The target was an ABM domain-containing protein from Pseudomonadota.

Target sequence: MLLLLAQLQAKTAARGEVKTILERLVASTQDEAGNIFYAVHQQQDQPDNFMVYELYRDQAACDVHLQSEPVTAALQGMEALLENPPVITFCDTLAHTSMKA

Starting antibody Fv: VH: EVQLLESGGGLVQPGGSLRLSCAASGFSFSWSIMSWVRQAPGKGLEWVSSIFWDGIRIYYADSVKGRFTISRDNSKNTLYLQMNSLRAEDTAVYYCAREALLDYKPPRREDVWGQGTTVTVSS VL: QAVLTQPASLSASPGASASLTCTLRSGLSVGDYYIYWYQQKPGSPPQYLLRYLSDSKKQQGSGVPSRFSGSKDASANAGILLISGLQSEDEADYYCMIIQSRRWVFGGGTKLTVL

Modelled complex:
């Protein structure tokens, strides 16, 4: 499994719009067979900061996500809304629990 | 209008060095993944290298690893390819390209290619 | 074995259709990849035509006529570029490409002749 961790810093006035865009990405990612898990987080003490936790079956599944229209449209829409380009980190998954209800 | 303009090609001896540049305009260069692709005379396309917007995530074709260095200056909207230890098989037209993955400017969510710059490695 | 295999040449008549194939090597599944297509005329850089993952996940390049379309043949493990209503200006080299582990991998190209 492959983790993609994305970190985004919204401009304060645009925080709500960034949240909405990222929530739409959760919905569109639901239909990707190669995505195992996709979650958007807002940092408690710094609410302009968002983290997207993305697990993929492999690099090919991650590459399909990154090439998708919802992702490219979201990044296009966020350039004026973020302080900087997203910080993206790829990690190999070493261990995980089973998904619990 | 998105434009990519390569420069710095020329004639060089085997073992020599050359630095290619690609001037970018019409899009948010600092939000792009940029690539070099080459084409030897009468041959097909060969990907050379890609670099993410942060200048740190970098990928090379096996044929050029250790000899070529991709870099970028986001303040100048410029992509670079430093080519060292050049060989005859490096003779090609070198194209600068933007990967469609992170196309910021509407309506373009596709690759864009420059016109190319010619590198000739000959004794 | 090459990652992507394209026939070296193809001929078709004006007004007919041409079906250009891009076959992935065994061990890769065409269903897992966006198949990118490029057109190149002599003396010019490649031009992006389209990319295709599925009928719901595809993109046509700006200004590319709708007579150019992408598809896949899963039984042949191949991407397909269909050019309908062939015109003389469609005579060109055509390349397929996939992104595999962040690397661009090109096919060898197909020379399309319109006779």
């Amino acid at each position: 499994m492959l983790l993609l961790l994305a970190q985004l810093q919204a401009k304060t006035a645009a925080r709500g719009e960034v949240k909405t865009i990222l929530e739409r990405l959760v919905a569109s990612t639901q239909d990707e067979a190669g995505n195992i898990f996709y979650a958007v987080h807002q940092q408690q003490d710094q609410p302009d900061n968002f983290m997207v936790y993305e697990l993929y079956r492999d690099q090919a599944a991650c590459d399909v996500h990154l090439q998708s229209e919802p992702v490219t449209a979201a990044l296009q829409g966020m350039e004026a809304l973020l302080e900087n380009p997203p910080v993206i980190t790829f990690c190999d998954t070493l261990a995980h629990t089973s998904m619990k209800a | 209008e998105v434009q990519l303009l390569e420069s710095g090609g020329g004639l060089v001896q085997p073992g020599g060095s050359l630095r290619l540049s690609c001037a970018a305009s019409g899009f948010s260069f600092s939000w792009s993944i940029m690539s070099w692709v080459r084409q030897a005379p009468g041959k097909g396309l060969e990907w050379v290298s890609s670099i993410f917007w942060d200048g740190i995530r970098i990928y090379y074709a096996d044929s050029v690893k250790g000899r070529f260095t991709i870099s970028r200056d986001n303040s100048k909207n410029t992509l670079y390819l430093q080519m060292n230890s050049l060989r005859a098989e490096d003779t090609a037209v070198y194209y600068c390209a933007r990967e469609a993955l992170l196309d910021y400017k509407p309506p373009r969510r596709e690759d864009v290619w420059g016109q190319g710059t010619t590198v000739t490695v000959s004794s | 074995q090459a990652v992507l295999t394209q026939p070296a040449s193809l001929s078709a008549s004006p007004g007919a259709s041409a079906s250009l194939t891009c076959t992935l090597r065994s061990g890769l599944s065409v269903g897992d990849y966006y198949i990118y297509w490029y057109q190149q005329k002599p003396g010019s850089p490649p031009q992006y035509l389209l990319r295709y993952l599925s009928d719901s996940k595809k993109q046509q390049g700006s200004g590319v006529p709708s007579r150019f379309s992408g598809s896949k043949d899963a039984s042949a493990n191949a991407g397909i570029l269909l050019i309908s209503g062939l015109q003389s200006e469609d005579e060109a080299d055509y390349y397929c490409m996939i992104i595999q582990s962040r690397r661009w991998v090109f096919g060898g190209g197909t020379k399309l002749t319109v006779l």

Every structure and outcome described here was computed by a predictive model, and none was measured.

Bottom line on H:S28H: poorer predicted binding. (H: and L: mark the binder's heavy and light chains, target residues carry no prefix, and each chain is numbered sequentially.) In the parent sequence, the best design so far, H:S28 of CDR-H1 hydrogen-bonded to E79 on a target helix. With histidine there, the model could not place the binder reliably. The ring may have been too bulky for a site that suited a small hydroxyl side chain.

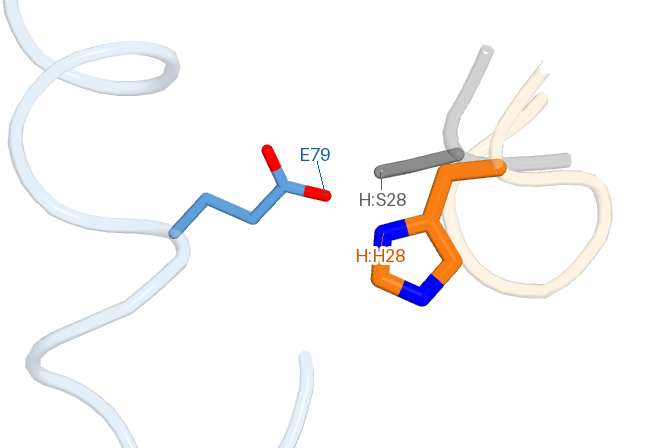
Close-up of H:S28H with target E79, showing the old side chain in gray, the new one in orange and the target in blue. In every panel, a dashed line is a polar contact in that particular model; only those that persist from model to model count as bonds in the text.

H:P106Y vs. the parent sequence, in predicted binding: advantage to the parent. H:P106, in CDR-H3, had no consistent contact with the target, yet the tyrosine mutant lacked a trustworthy binding orientation. No lost contact at this position explained the result. Proline restricts the backbone, so it may have helped to hold the loop in shape.

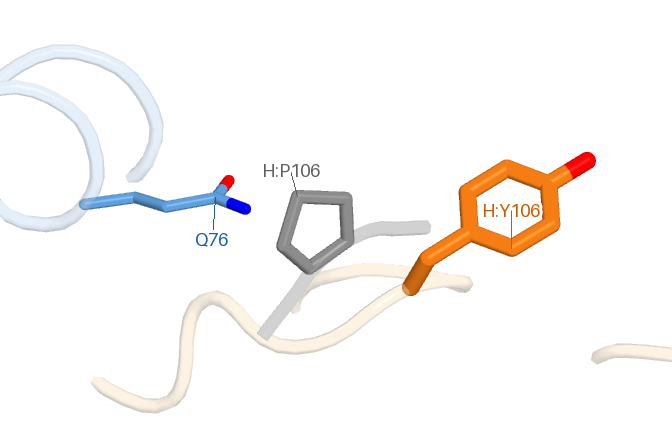
Close-up of H:P106Y with target Q76.

All told, the H:S28H plus L:D32I mutant was predicted to bind the target more weakly. It again removed the serine that bonded to E79, and also replaced a CDR-L1 aspartate that only grazed R57, A60 and V64. The resulting complex was too uncertain to interpret. Since H:S28H had already been unfavorable alone, all that could be said of the isoleucine was that it did not rescue it.

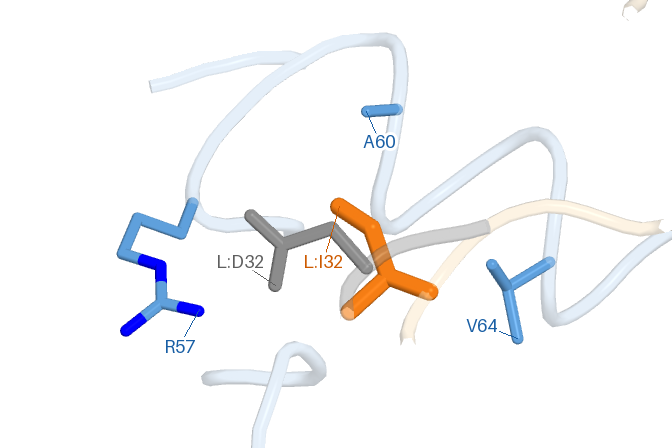
Close-up of L:D32I with target R57, A60 and V64.

Relative to the parent sequence, H:W31H was expected to bind worse. This CDR-H1 tryptophan lay against E79, L82, P85 and P86, where a target helix runs into a loop. The histidine mutant settled into no dependable arrangement. A smaller, more polar ring probably could not cover the leucine and prolines as the indole had.

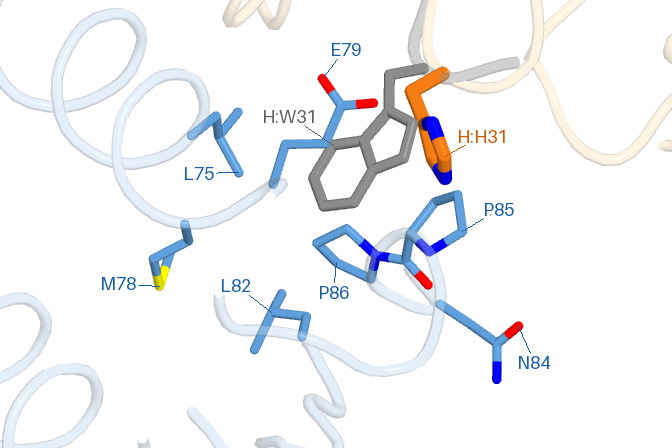
Close-up of H:W31H, laid onto the parent's pose, with target residues including E79, L82, P85 and P86.

Our model suggested that H:W31F together with L:Y34I hindered recognition of the target. Phenylalanine kept an aromatic ring at the tryptophan's position, though a smaller one, while isoleucine replaced a CDR-L1 tyrosine that rested on V64 and Q67. The binder's placement became doubtful. Trimming side chains at separate patches may have cost too much buried surface, but the blame could not be divided between them.

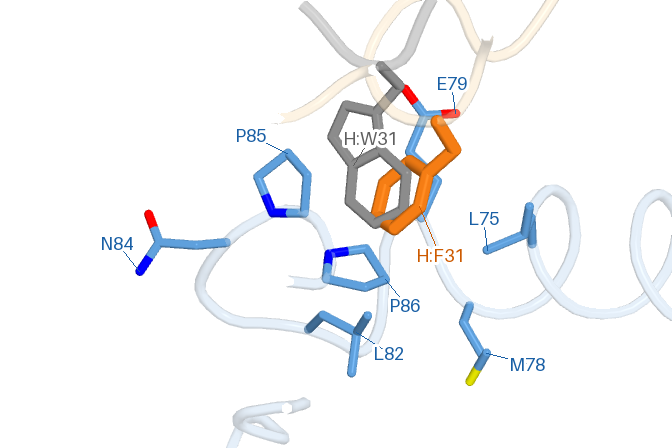
Close-up of H:W31F with target residues including L75, E79, L82, P85 and P86.

My read on the prediction for L:Y36S: probably a loss in affinity. L:Y36, in CDR-L1, both hydrogen-bonded to Q67 and leaned against it. No reliable complex emerged with serine. Although serine also carries a hydroxyl, it was presumably too short to bring that group to the glutamine.

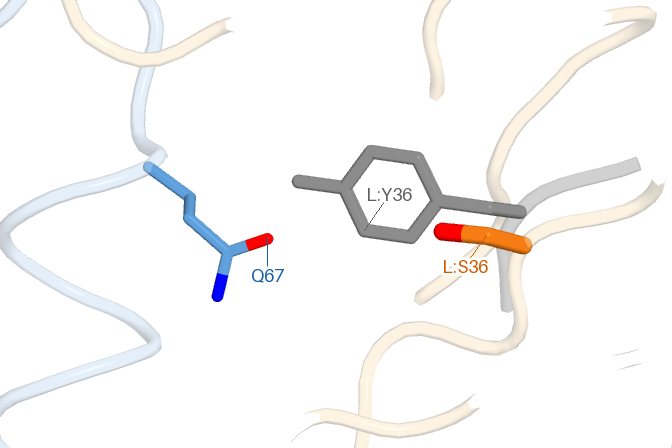
Close-up of L:Y36S with target Q67.

Bottom line on L:Y34L with L:L53V: poorer binding in the model. L:Y34 and the CDR-L2 residue L:L53 both met V64 on a target helix, and the tyrosine also reached Q67. The mutant could not be positioned with any certainty. Both replacements were hydrophobic but smaller, which suggested that reach and shape mattered here, although their separate effects were unknown. The starting design remained the parent sequence.

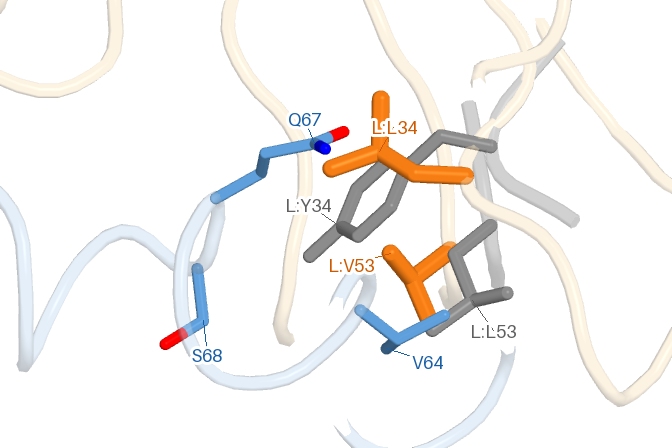
Close-up of L:Y34L and L:L53V with target V64, Q67 and S68.

H:R57N vs. the parent sequence, in computed binding: a large advantage to the mutant. In CDR-H2, the arginine had hydrogen-bonded to the backbone of I88 and lain against F90, both on a target strand. Asparagine kept the backbone bond and gave up F90, while H:L102 in CDR-H3 traded its contact with L75 for one with L66. A short, neutral amide may have satisfied the strand without the cost of pinning down a long, charged side chain. H:R57N was carried forward into the parent sequence.

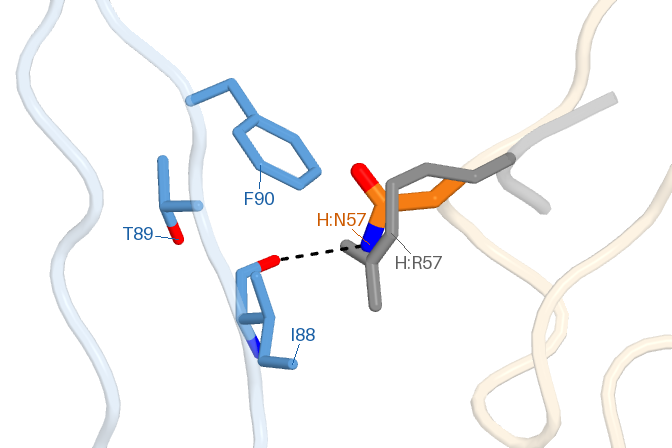
Close-up of H:R57N with target I88, T89 and F90.

All told, the H:W31D mutant was modelled as binding the target far more weakly. In the updated parent, the tryptophan spread across L75, E79, L82, P85 and P86. With aspartate, the model found no convincing way to seat the binder. A small carboxylate would leave this largely nonpolar patch uncovered and might also repel E79. As with histidine and phenylalanine, the result fitted a need for the full indole.

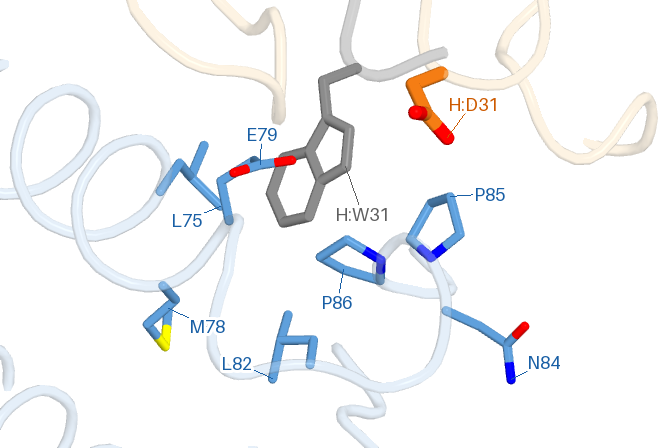
Close-up of H:W31D with target residues including L75, E79, L82, P85 and P86.

Relative to the parent sequence, L:Y34R was predicted to bind much worse. Arginine stayed against Q67 and added a hydrogen bond to its backbone, but abandoned V64. Elsewhere, L:Y36 lost its hydrogen bond to Q67, L:Y33 came away from A60, and H:L102 left L66, although L:S101 gained a backbone hydrogen bond with D63. The new polar bonds apparently did not make up for a looser fit along the helix.

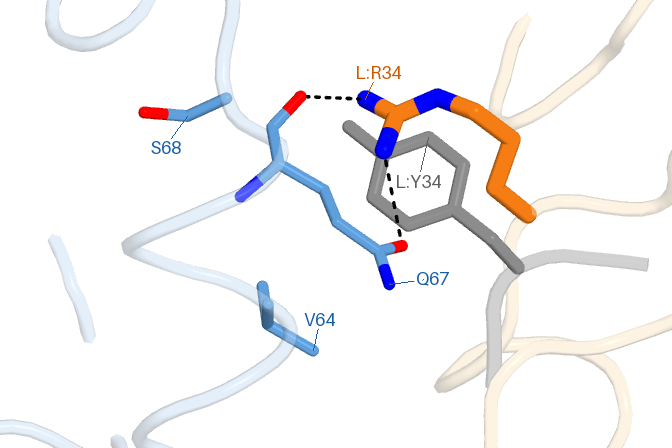
Close-up of L:Y34R with target V64, Q67 and S68.

Our model suggested that H:N57I combined with L:Y34H impaired recognition of the target. Isoleucine nestled against I88 and F90, but its side chain could not make the asparagine's hydrogen bond to the I88 backbone. Histidine preserved the tyrosine's contacts with V64 and Q67. The missing bond was the more visible suspect, though the smaller ring on the light chain could also have contributed.

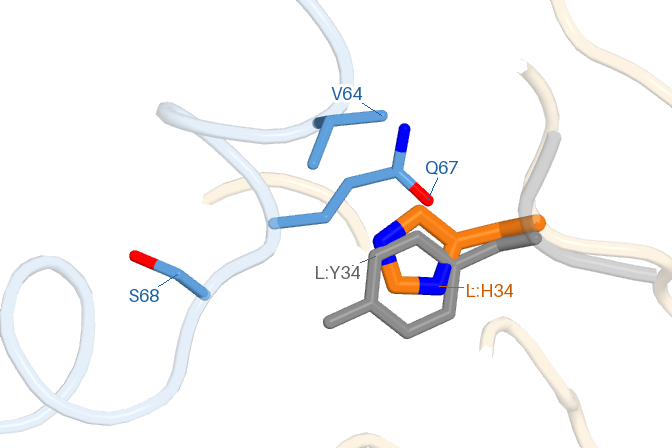
Close-up of L:Y34H with target V64, Q67 and S68.

My read on H:S28T: probably no real difference in predicted affinity. Threonine retained the hydrogen bond to E79 and added some packing against it, and H:L102 regained contact with L75. These additions brought no evident benefit, so serine stayed. Taken with the histidine mutant, the result suggested that a small hydroxyl side chain suited this position.

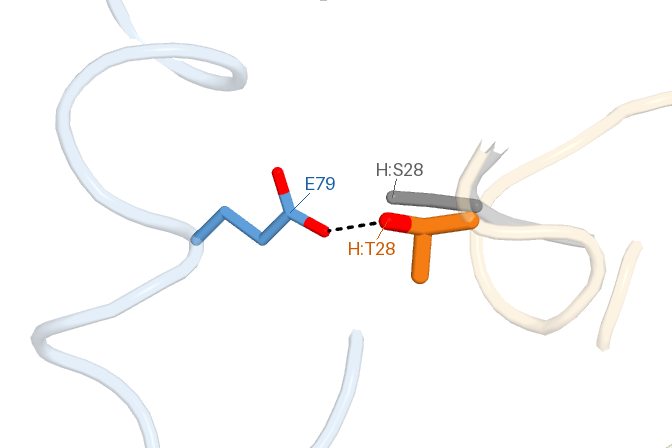
Close-up of H:S28T with target E79.

Bottom line on L:R102E: poorer computed binding. The CDR-L3 arginine had formed a salt bridge with D63 and lain along Q59 and F90. Glutamate still touched F90 but put a negative charge beside D63, and that switch from attraction to repulsion was the likeliest cause. H:L102 also lost L66. A new backbone hydrogen bond between H:Y104 and Q76, and contact between L:S101 and Q59, did not compensate.

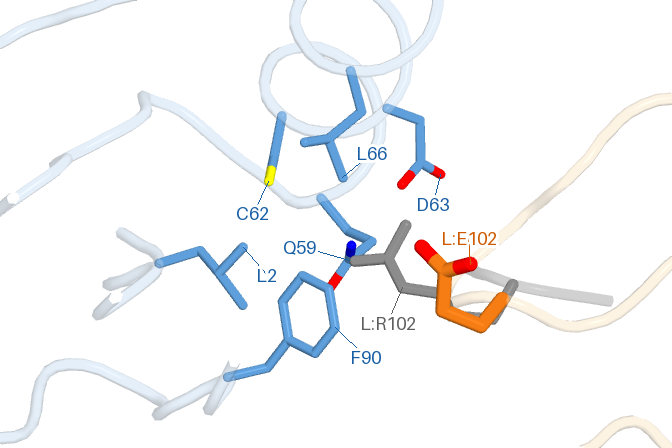
Close-up of L:R102E with target residues including Q59, D63 and F90.

H:S30F plus H:N57F vs. the parent sequence, in modelled binding: a large advantage to the parent. H:S30, in CDR-H1, had only brushed P85, whereas H:N57 supplied the hydrogen bond to the I88 backbone. With both phenylalanines in place, the binding geometry was unresolved. Loss of that bond, crowding by either ring, or both could have been responsible.

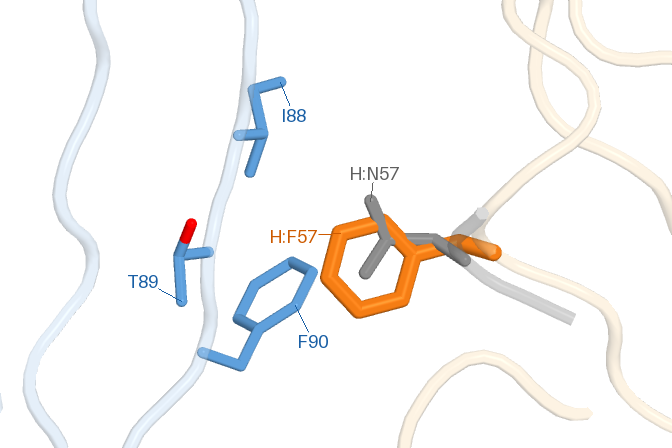
Close-up of H:N57F with target I88, T89 and F90.

All told, the H:L101I plus H:R109F mutant was predicted to bind the target more strongly. Both substitutions lay in CDR-H3. The leucine had touched Q67, while its isoleucine replacement made no lasting contact. Conversely, the arginine had no regular partner on the target, while phenylalanine settled against S68, E69 and T72, at the start of a helix. H:L102 moved from L66 to T72, H:Y104 gained a backbone hydrogen bond with Q76, and L:I99 met Q67. The surface covered by the new ring was a plausible source of the gain, but neither substitution was tested alone. Both joined the parent sequence.

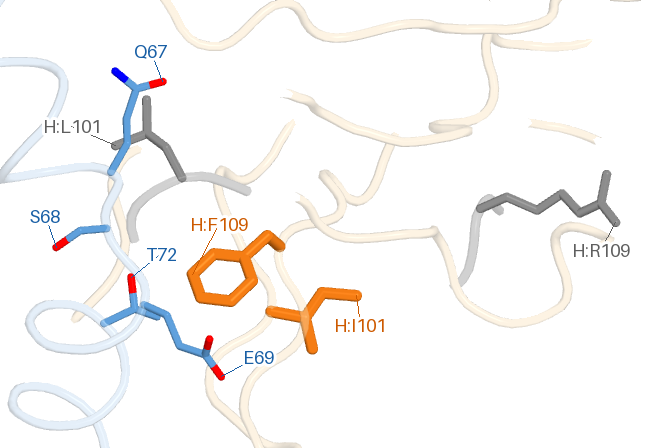
Close-up of H:R109F and H:L101I, with the old binder laid onto the new pose beside target Q67, S68, E69 and T72.

Relative to the parent sequence, H:F52W was expected to bind better. The CDR-H2 phenylalanine had contacted only F90, whereas tryptophan spanned both I88 and F90. H:P107 also gained contact with E69, while packing was lost between H:W53 and I88, H:L102 and T72, and L:Y36 and Q67. The larger ring seemed to cover the strand's hydrophobic side chains more fully, taking over I88 from its neighbor. H:F52W was kept.

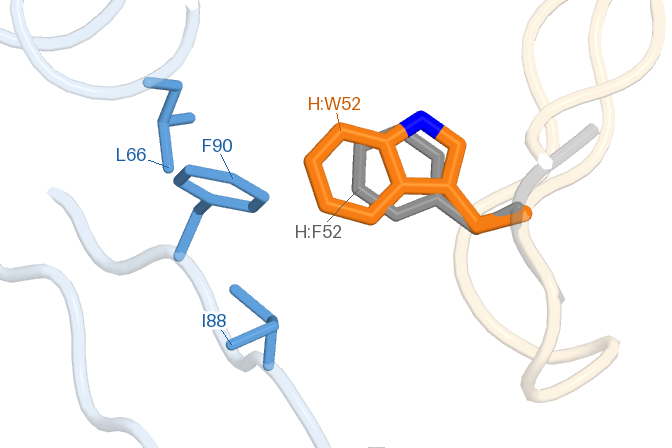
Close-up of H:F52W with target L66, I88 and F90.

The best design overall carried H:F52W, H:R57N, H:L101I and H:R109F, with the light chain unchanged. It was predicted to bind far better than the start, and its interface was modelled with confidence.

Final sequence: VH: EVQLLESGGGLVQPGGSLRLSCAASGFSFSWSIMSWVRQAPGKGLEWVSSIWWDGINIYYADSVKGRFTISRDNSKNTLYLQMNSLRAEDTAVYYCAREAILDYKPPRFEDVWGQGTTVTVSS VL: QAVLTQPASLSASPGASASLTCTLRSGLSVGDYYIYWYQQKPGSPPQYLLRYLSDSKKQQGSGVPSRFSGSKDASANAGILLISGLQSEDEADYYCMIIQSRRWVFGGGTKLTVL

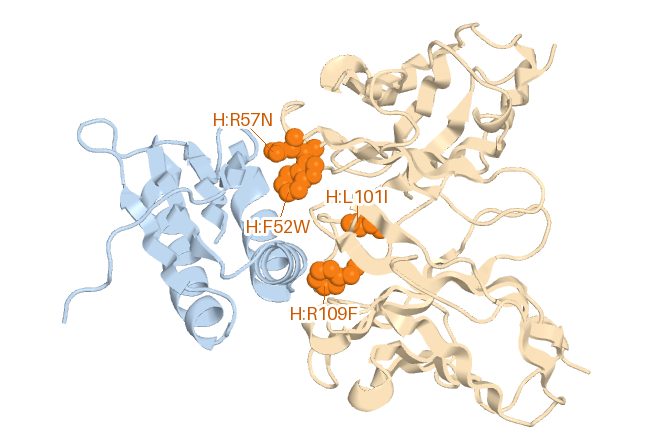
The whole final complex, with the target in pale blue, the binder in pale orange and the side chains that differ from the start as orange spheres.

On the heavy chain, the predictions favored large aromatic side chains over the target's nonpolar patches: H:W31 across L75, L82, P85 and P86, and H:W52 on I88 and F90, with H:W53 beside P85 and bonded to the P86 backbone. They favored compact polar side chains for specific hydrogen bonds, namely asparagine at H:57 for the I88 backbone and serine or threonine at H:28 for E79. In CDR-H3, they preferred keeping H:P106 and pairing H:I101 with H:F109, which covered S68, E69 and T72 while H:L102, H:Y104 and H:P107 engaged Q76.

On the light chain, the predictions favored retaining the residues that faced the helix from Q59 to Q67. These included L:Y34 over V64 and Q67, L:L53 against V64, and L:Y36 reaching Q67 with a hydrogen bond, alongside the untested L:Y33 on A60 and framework L:R51 on the Q67 backbone. Arginine was preferred to glutamate at L:102, although in the final complex it bonded to Q59 in place of D63.

The predictions disfavored shrinking H:W31 or the tyrosines around Q67, placing acidic side chains near D63 or E79, and putting histidine at H:28. Hydrophobic replacements at H:57 also fared poorly, though they were seen only alongside other substitutions. An added contact was not in itself a sign of better predicted binding, and had to be weighed against what was lost across the rest of the interface.